# Designing an antibody Fv against PqqD

Our target is bacterial coenzyme PQQ synthesis protein D (PqqD): MSQFSLEQKILTAPNVLAQDLAGESVLLNIKTEQYFSLDDIGTRMWQTLIEKDSIQSAIDALQVEYQVEPELLQKDVKNLIEELLANELVEVSNS

Our starting heavy chain (HC) and light chain (LC), each numbered sequentially: VH: EVQLVESGPGLVKPSETLSLTCTVSRFSINRYFLTWIRQPPGKGLEWIGGILLGQSTSYSSWAKSRVTISVDTSKNQFSLKLSSVTAADTAVYYCARTLVLNNKVYWALDLWGQGTLVTVSS VL: DIQMTQSPSSLSASVGDRVTITCQSIKSDDSIRVGWYQQKPGKAPKLLIYEASKLQSGVPSRFSGSGSGTDFTLTISSLQPEDFATYYCAGFDRDTLVFTFGQGTKVEIK

A model of the two together, with the target as the first chain:
Amino acid sequence: MSQFSLEQKILTAPNVLAQDLAGESVLLNIKTEQYFSLDDIGTRMWQTLIEKDSIQSAIDALQVEYQVEPELLQKDVKNLIEELLANELVEVSNS
Amino acid sequence: EVQLVESGPGLVKPSETLSLTCTVSRFSINRYFLTWIRQPPGKGLEWIGGILLGQSTSYSSWAKSRVTISVDTSKNQFSLKLSSVTAADTAVYYCARTLVLNNKVYWALDLWGQGTLVTVSS
Amino acid sequence: DIQMTQSPSSLSASVGDRVTITCQSIKSDDSIRVGWYQQKPGKAPKLLIYEASKLQSGVPSRFSGSGSGTDFTLTISSLQPEDFATYYCAGFDRDTLVFTFGQGTKVEIK
């Protein structure tokens, strides 16, 4: 049900505040009243997802930045997106 | 021990700027909603304003034109500046933070400083 | 800013009495979060109740909160001598990120 395609874009959800502290992030959704923390790698993936025009282009950019197996990277990015969606921190948009 | 401590001059001349600092121990100022509250002698509590996650400020309607709240992350401090003071600004000033449990914010003030009296007088 | 209208402004009661203090907001409770605070003379306020009905850690169980919509209540089920204090409600408006305190209720033991 919360499936998405790699051609879609990730946007920050409304009512989310984020603070970047020393390469890590704290996110607060004011509506759900929940805090979320991202470590340095999670922060970079989230920032790249928000920056790029699609999930695929974010993965491509992260592949240049990180020396990891492409299938592992794609799996990690998808898992992060699922976590962010489940916590109402991001939304999926048509590309 | 988790603490907030207000500091600053106890006496301020009319028309000048009241400046207070809240020094925070054992928690990060950038992870809470941090607020200032005042209480004129013999009167009730009056919320002034706050700063959420070290970046998003909000103020009571009376405070918007005169108050600035800011953070200094390197010192783990946040501050209050109140411009153009009059005798009506004489009060005990408190800093406080919101309750957070299990990564959820509860919009209630669970930890308060001891307060500092500021008198506005010639 | 939201208004929090607190009632009564003062009351006198005997040890063992049930005491009820009320607070009304102009705005619905969907956007408003309510807490209750106790303040003794010369001291900072102390949180008693958050989210209208949740008891803060370390607060005696004789304190309880209830309410929804625009009407909120603090109850002390059996007043004790140490409960002499002034009580405040405060509402937080999640739309504006603004706290507003009620005017307070002074409770005197007689």

Every structure and outcome here is a model prediction, so experiments might tell a different story.

## Variant 1

We begin with HC Ser56→Met/HC Val100→Tyr/LC Arg33→Tyr, which is expected to hurt badly. In the parent sequence, our best design so far, HC Ser56 grazes target Leu17, HC Val100 rests against target Tyr35, and LC Arg33 forms a salt bridge with target Glu33. The variant has no reliable pose, so we cannot single out a culprit.

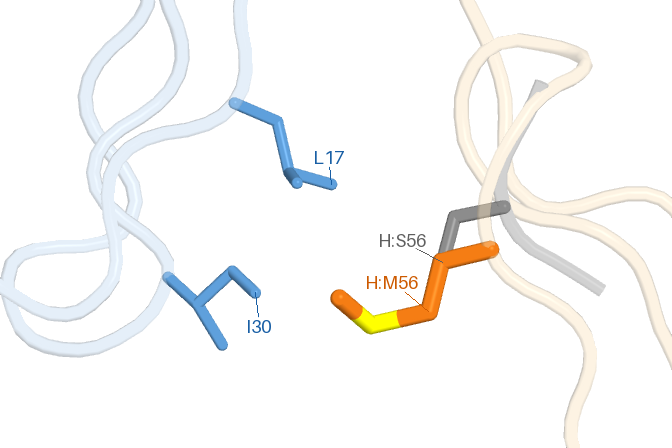
HC Ser56→Met near target Leu17 and Ile30, with the old side chain gray, the new one orange and target residues blue. Only one of the repeated predictions is pictured each time, with dashes for its possible hydrogen bonds; only those that persist from model to model count as bonds in the text.

## Variant 2

HC Asn30→Ser leaves the score about level. Asparagine in this CDR-H1 position lies against target Leu21, while the shorter serine only brushes Leu21 and Gln19. That packing appears dispensable, though we keep the parent sequence.

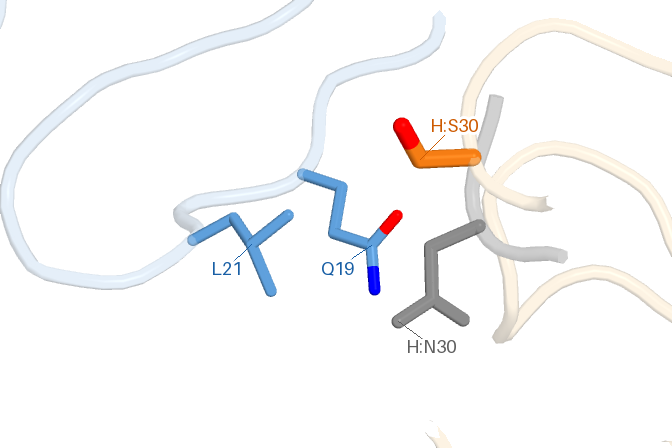
HC Asn30→Ser beside target Gln19 and Leu21.

## Variant 3

HC Leu53→Tyr/HC Val105→Glu/LC Arg94→Lys is far inferior by the score. Originally HC Leu53 packs against target Leu17 and Tyr35, while the other two engage target Glu33. A glutamate beside that acid could be repelled, but without a trustworthy pose this is conjecture.

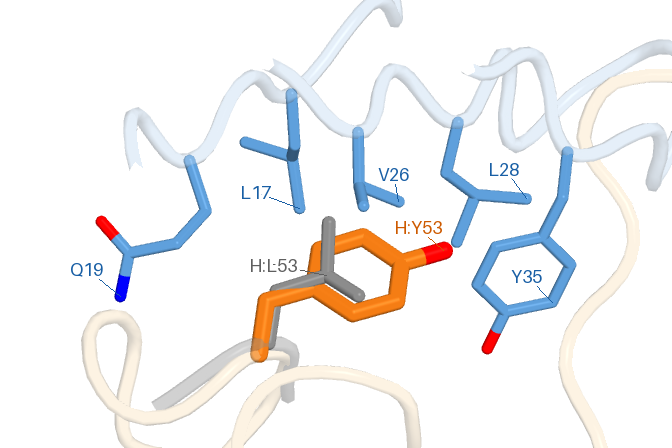
HC Leu53→Tyr, overlaid on the earlier design's pose, near target Leu17, Gln19 and Tyr35.

## Variant 4

Next, HC Phe33→Leu/HC Leu52→Val/LC Arg33→Glu is expected to hurt. HC 33 loses its faint touch on target Tyr35. In CDR-H2, the smaller valine keeps target Leu17 but lets go of Leu28 and Ile30. Meanwhile, LC 33 trades its salt bridge for a like charge beside target Glu33. Lost packing and repulsion could both contribute.

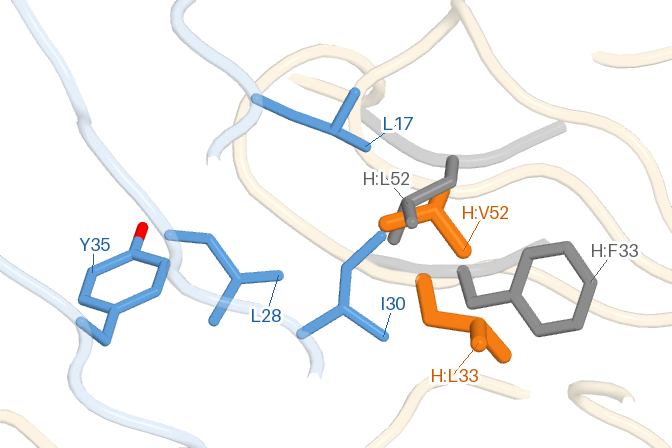
HC Leu52→Val/HC Phe33→Leu with target Leu17, Leu28, Ile30 and Tyr35.

## Variant 5

With HC Tyr32→Lys/HC Phe33→Tyr/HC Leu53→Phe, we get an inferior score. The phenylalanine spreads onto target Ala18, Gln19, Val26 and Leu28, although the backbone hydrogen bond to Gln19 disappears. HC 32 still skims target Tyr35, and HC 33 drifts away. The contacts don't settle which swap costs us.

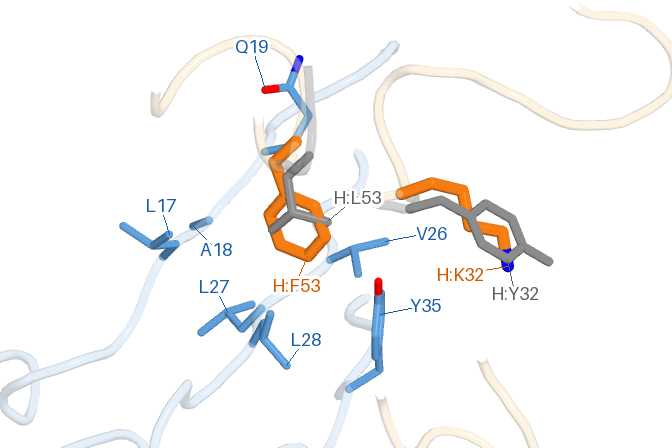
HC Leu53→Phe/HC Tyr32→Lys near target Leu17, Gln19, Val26, Leu28 and Tyr35.

## Variant 6

HC Leu52→Ile/HC Leu53→Phe/LC Arg94→Asp is expected to hurt. The ring adds packing on target Gln19 and Leu28, but isoleucine gives up target Leu28 and Ile30. The aspartate in CDR-L3 pairs with target Lys31, abandoning arginine's salt bridge to Glu33 and its hydrogen bond to the Lys31 backbone. The losses seem to outweigh the gains.

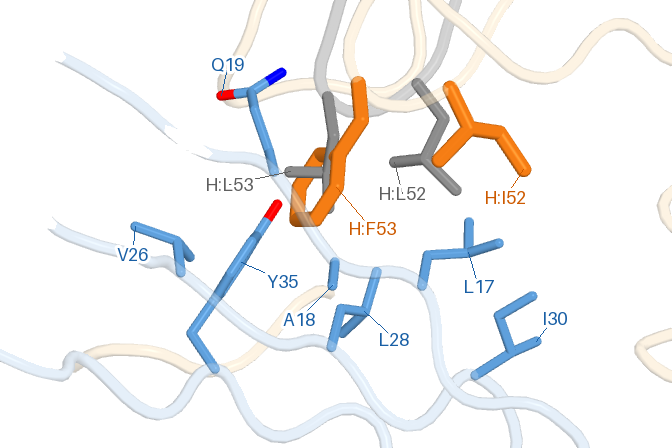
HC Leu53→Phe/HC Leu52→Ile among target Leu17, Gln19, Leu28 and Ile30.

## Variant 7

A single CDR-H3 swap, HC Val105→His, proves inferior by the score. The backbone hydrogen bond to target Glu33 survives, but histidine leans on target Leu28 instead of Glu33 and Tyr35. Valine's compact, branched shape probably fits this strand better.

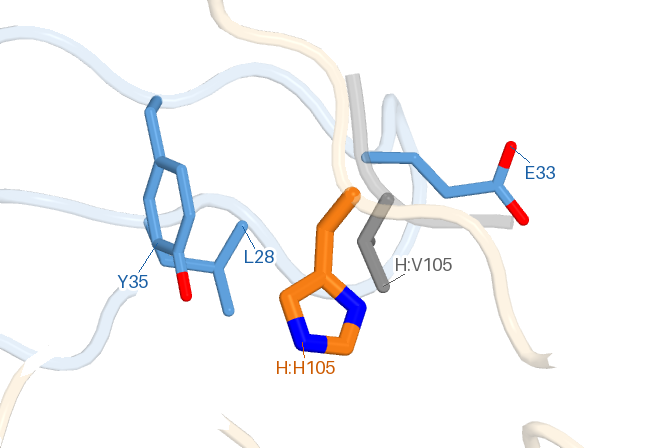
HC Val105→His with target Leu28, Glu33 and Tyr35.

## Variant 8

We expect HC Leu53→Lys/HC Gly54→Phe/LC Arg33→Gly to hurt severely. It puts a charge where leucine met target Leu17 and Tyr35, adds bulk near target Gln19, and removes a partner of target Glu33. Any of these might matter, and no dependable pose emerges to tell us which.

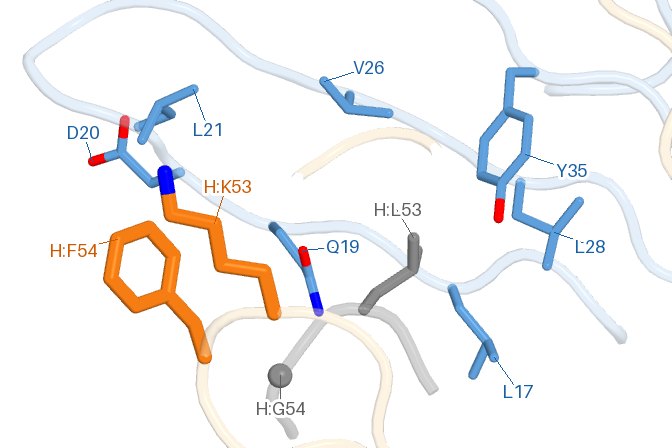
HC Leu53→Lys/HC Gly54→Phe near target Leu17, Gln19 and Tyr35.

## Variant 9

HC Asn30→Val/HC Asn103→Glu/LC Leu97→Ile scores much like the parent sequence, which stays. Each new residue keeps its predecessor's partner: target Leu21, Tyr35 and Ile30, respectively. HC 103 hydrogen-bonds to Tyr35 backbone to backbone, which may explain why it accepts a different side chain.

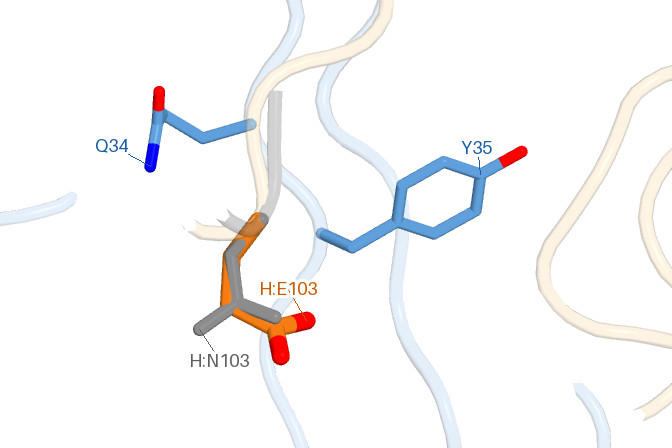
HC Asn103→Glu beside target Gln34 and Tyr35.

## Variant 10

HC Val100→Gly is expected to hurt. Valine sits against target Tyr35, whereas glycine makes no lasting contact, and HC Leu53 also loses its hydrogen bond to target Gln19. Removing the side chain may both uncover the ring and loosen CDR-H3.

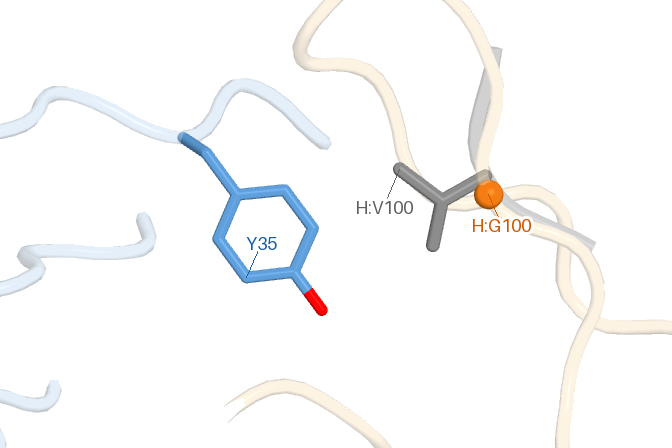
HC Val100→Gly next to target Tyr35.

## Variant 11

Now HC Phe33→Tyr comes alone, and the score hardly moves. Either ring just grazes target Tyr35, and a new hydrogen bond from HC Arg31 to target Ser37 brings no evident benefit. We leave this swap behind, noting that it is unlikely to explain variant 5 by itself.

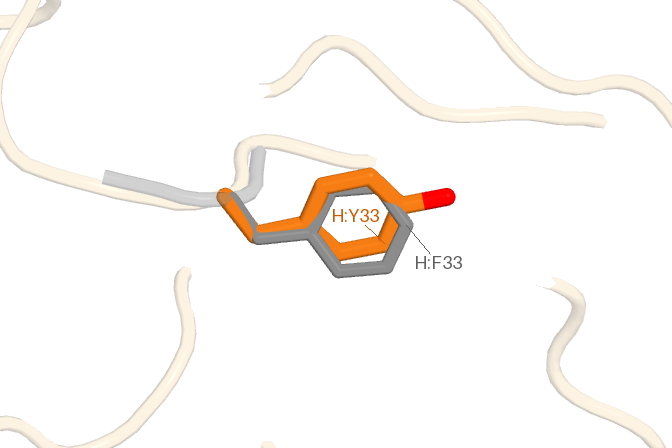
HC Phe33→Tyr, with no target residue close enough to draw.

## Variant 12

By the score, HC Lys104→Leu is inferior. Lysine lies along target Glu33 and forms a salt bridge with it, while leucine touches target Gln34 instead. This CDR-H3 position appears to need its positive charge, even with two LC arginines nearby.

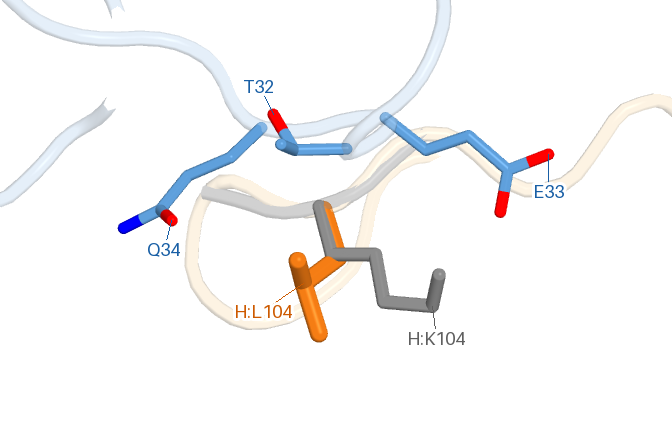
HC Lys104→Leu with target Thr32, Glu33 and Gln34.

## Variant 13

HC Asn102→Gln makes no appreciable predicted difference, so we don't adopt it. Asparagine scarcely reaches target Gln34, and glutamine finds no stable partner. There is apparently little here to lose.

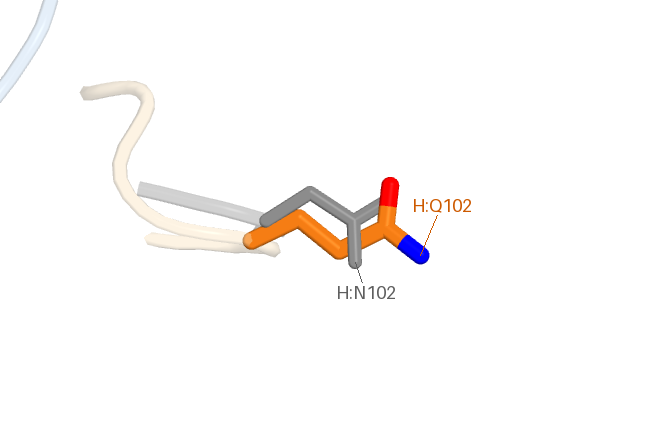
HC Asn102→Gln, with no target residue within drawing range.

## Variant 14

HC Leu52→Phe is expected to hurt. The ring retains target Leu17 and Leu28 but misses Ile30, as valine and isoleucine did. All are hydrophobic, so leucine's advantage is probably its shape.

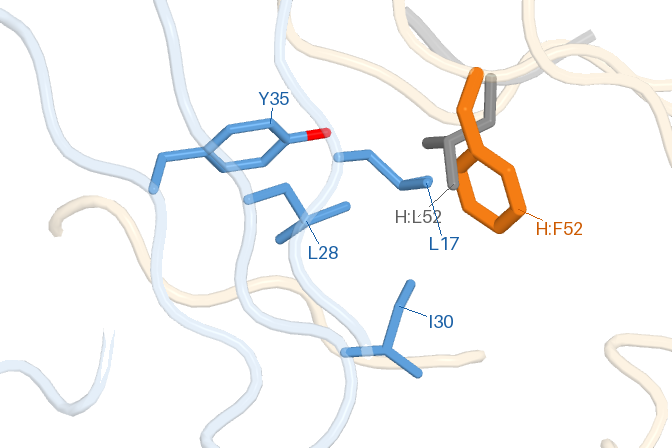
HC Leu52→Phe among target Leu17, Leu28, Ile30 and Tyr35.

## Variant 15

HC Arg31→Ile is superior by the score and becomes the parent sequence. Arginine offers only a backbone hydrogen bond to target Tyr35. Isoleucine keeps that bond and adds packing against target Leu21, Val26 and Tyr35. The likely lesson is that this nonpolar patch prefers a hydrophobic side chain to a long, charged one.

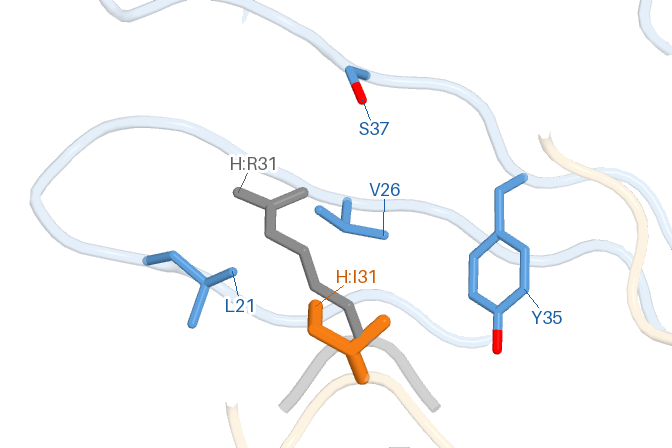
HC Arg31→Ile with target Leu21, Val26, Tyr35 and Ser37.

## Variant 16

Against the new parent sequence, HC Asn30→Ser/HC Gln55→Arg/HC Val100→Gln is expected to hurt. HC 30 stays on target Gln19. Arginine preserves the hydrogen bond to the target's Ala18 backbone and adds packing on Gln19, while glutamine keeps touching target Tyr35 and gains a hydrogen bond to it. HC Leu53 slips off target Ala18, but otherwise the contacts offer little explanation.

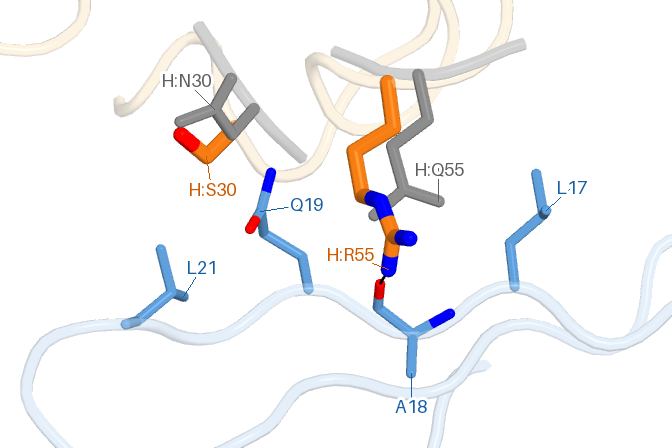
HC Gln55→Arg/HC Asn30→Ser near target Ala18, Gln19 and Leu21.

## Variant 17

HC Asn30→Ser/HC Leu53→Phe/HC Ser56→Ile is expected to help, and we carry all three swaps forward. HC 30 stays against target Gln19 and HC 56 against target Leu17, now with a nonpolar side chain. Phenylalanine keeps leucine's contacts, including the backbone hydrogen bond, and adds packing on target Gln19 and Val26. LC Leu97 does lose target Ile30. Broader hydrophobic coverage is a plausible cause, but no swap earns sole credit, and HC Phe53 also appears in two inferior variants.

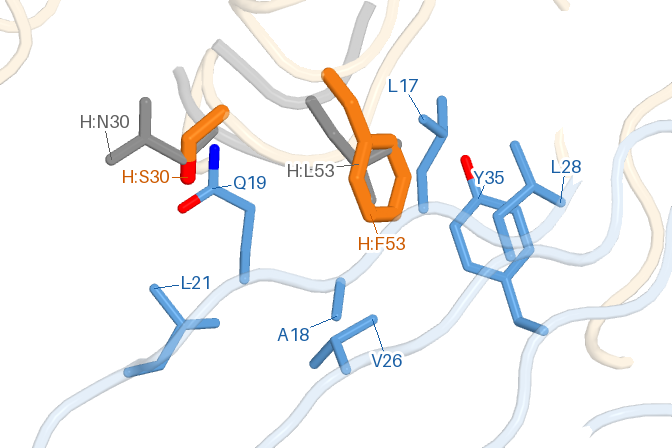
HC Leu53→Phe/HC Asn30→Ser with target Leu17, Ala18, Gln19, Val26, Leu28 and Tyr35.

## Variant 18

HC Val105→Ser comes out inferior by the score. Like histidine, serine keeps the backbone hydrogen bond to target Glu33 but loses valine's packing against it. HC Trp107 and LC Arg94 gain packing there, apparently without making up the difference.

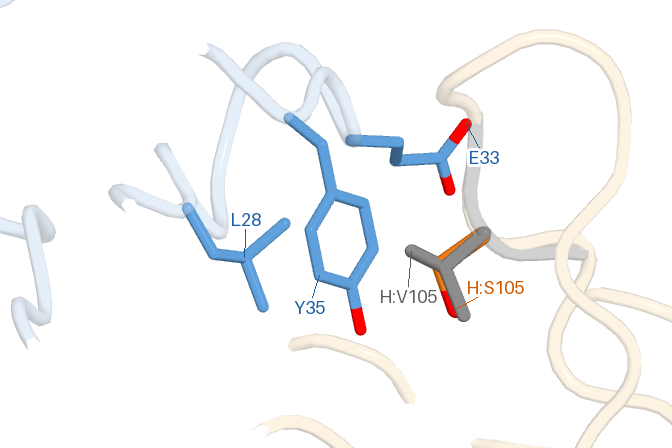
HC Val105→Ser beside target Leu28, Glu33 and Tyr35.

## What PqqD wants from a binder

Our best design is variant 17, carrying HC Asn30→Ser/HC Arg31→Ile/HC Leu53→Phe/HC Ser56→Ile. It is far superior to the start by the score, with a confidently predicted interface: VH: EVQLVESGPGLVKPSETLSLTCTVSRFSISIYFLTWIRQPPGKGLEWIGGILFGQITSYSSWAKSRVTISVDTSKNQFSLKLSSVTAADTAVYYCARTLVLNNKVYWALDLWGQGTLVTVSS VL: DIQMTQSPSSLSASVGDRVTITCQSIKSDDSIRVGWYQQKPGKAPKLLIYEASKLQSGVPSRFSGSGSGTDFTLTISSLQPEDFATYYCAGFDRDTLVFTFGQGTKVEIK

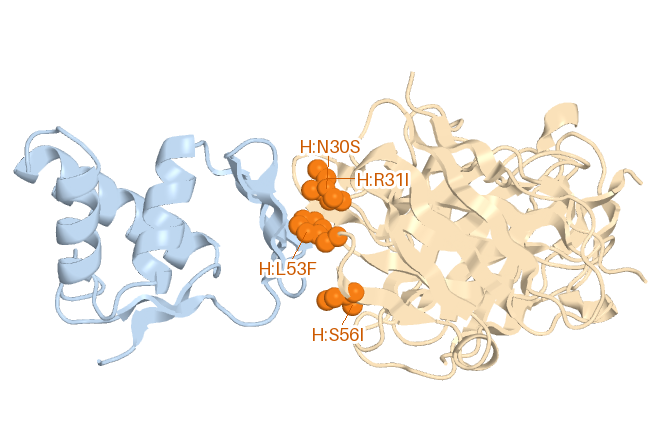
The final complex, with the target pale blue, the binder pale orange and side chains that differ from the start as orange spheres.

So, the predictions favor well-shaped hydrophobic side chains over the target's strands. HC Ile31 covers Gln19 and Val26, HC Leu52 spans Leu17 and Ile30, and HC Val100 meets Tyr35. In this combination, HC Phe53 reaches from Leu17 across to Tyr35, with HC Ile56 also on Leu17.

Around target Glu33, they favor positive charges at HC Lys104, LC Arg33 and LC Arg94, although only the lysine is tested alone. HC Trp107 adds a hydrogen bond, and HC Val105 supplies compact packing. The binder's backbone ties in too, with HC 31 and HC 103 bonding to target Tyr35, HC 53 to Gln19, and HC 105 to Glu33.

HC 30, 33, 102 and 103 appear to allow some variation. The predictions argue against reshaping HC Leu52 or HC Val105, stripping HC Val100 to glycine, and removing positive charge or adding acids near target Glu33. Extra contacts alone do not guarantee a better prediction.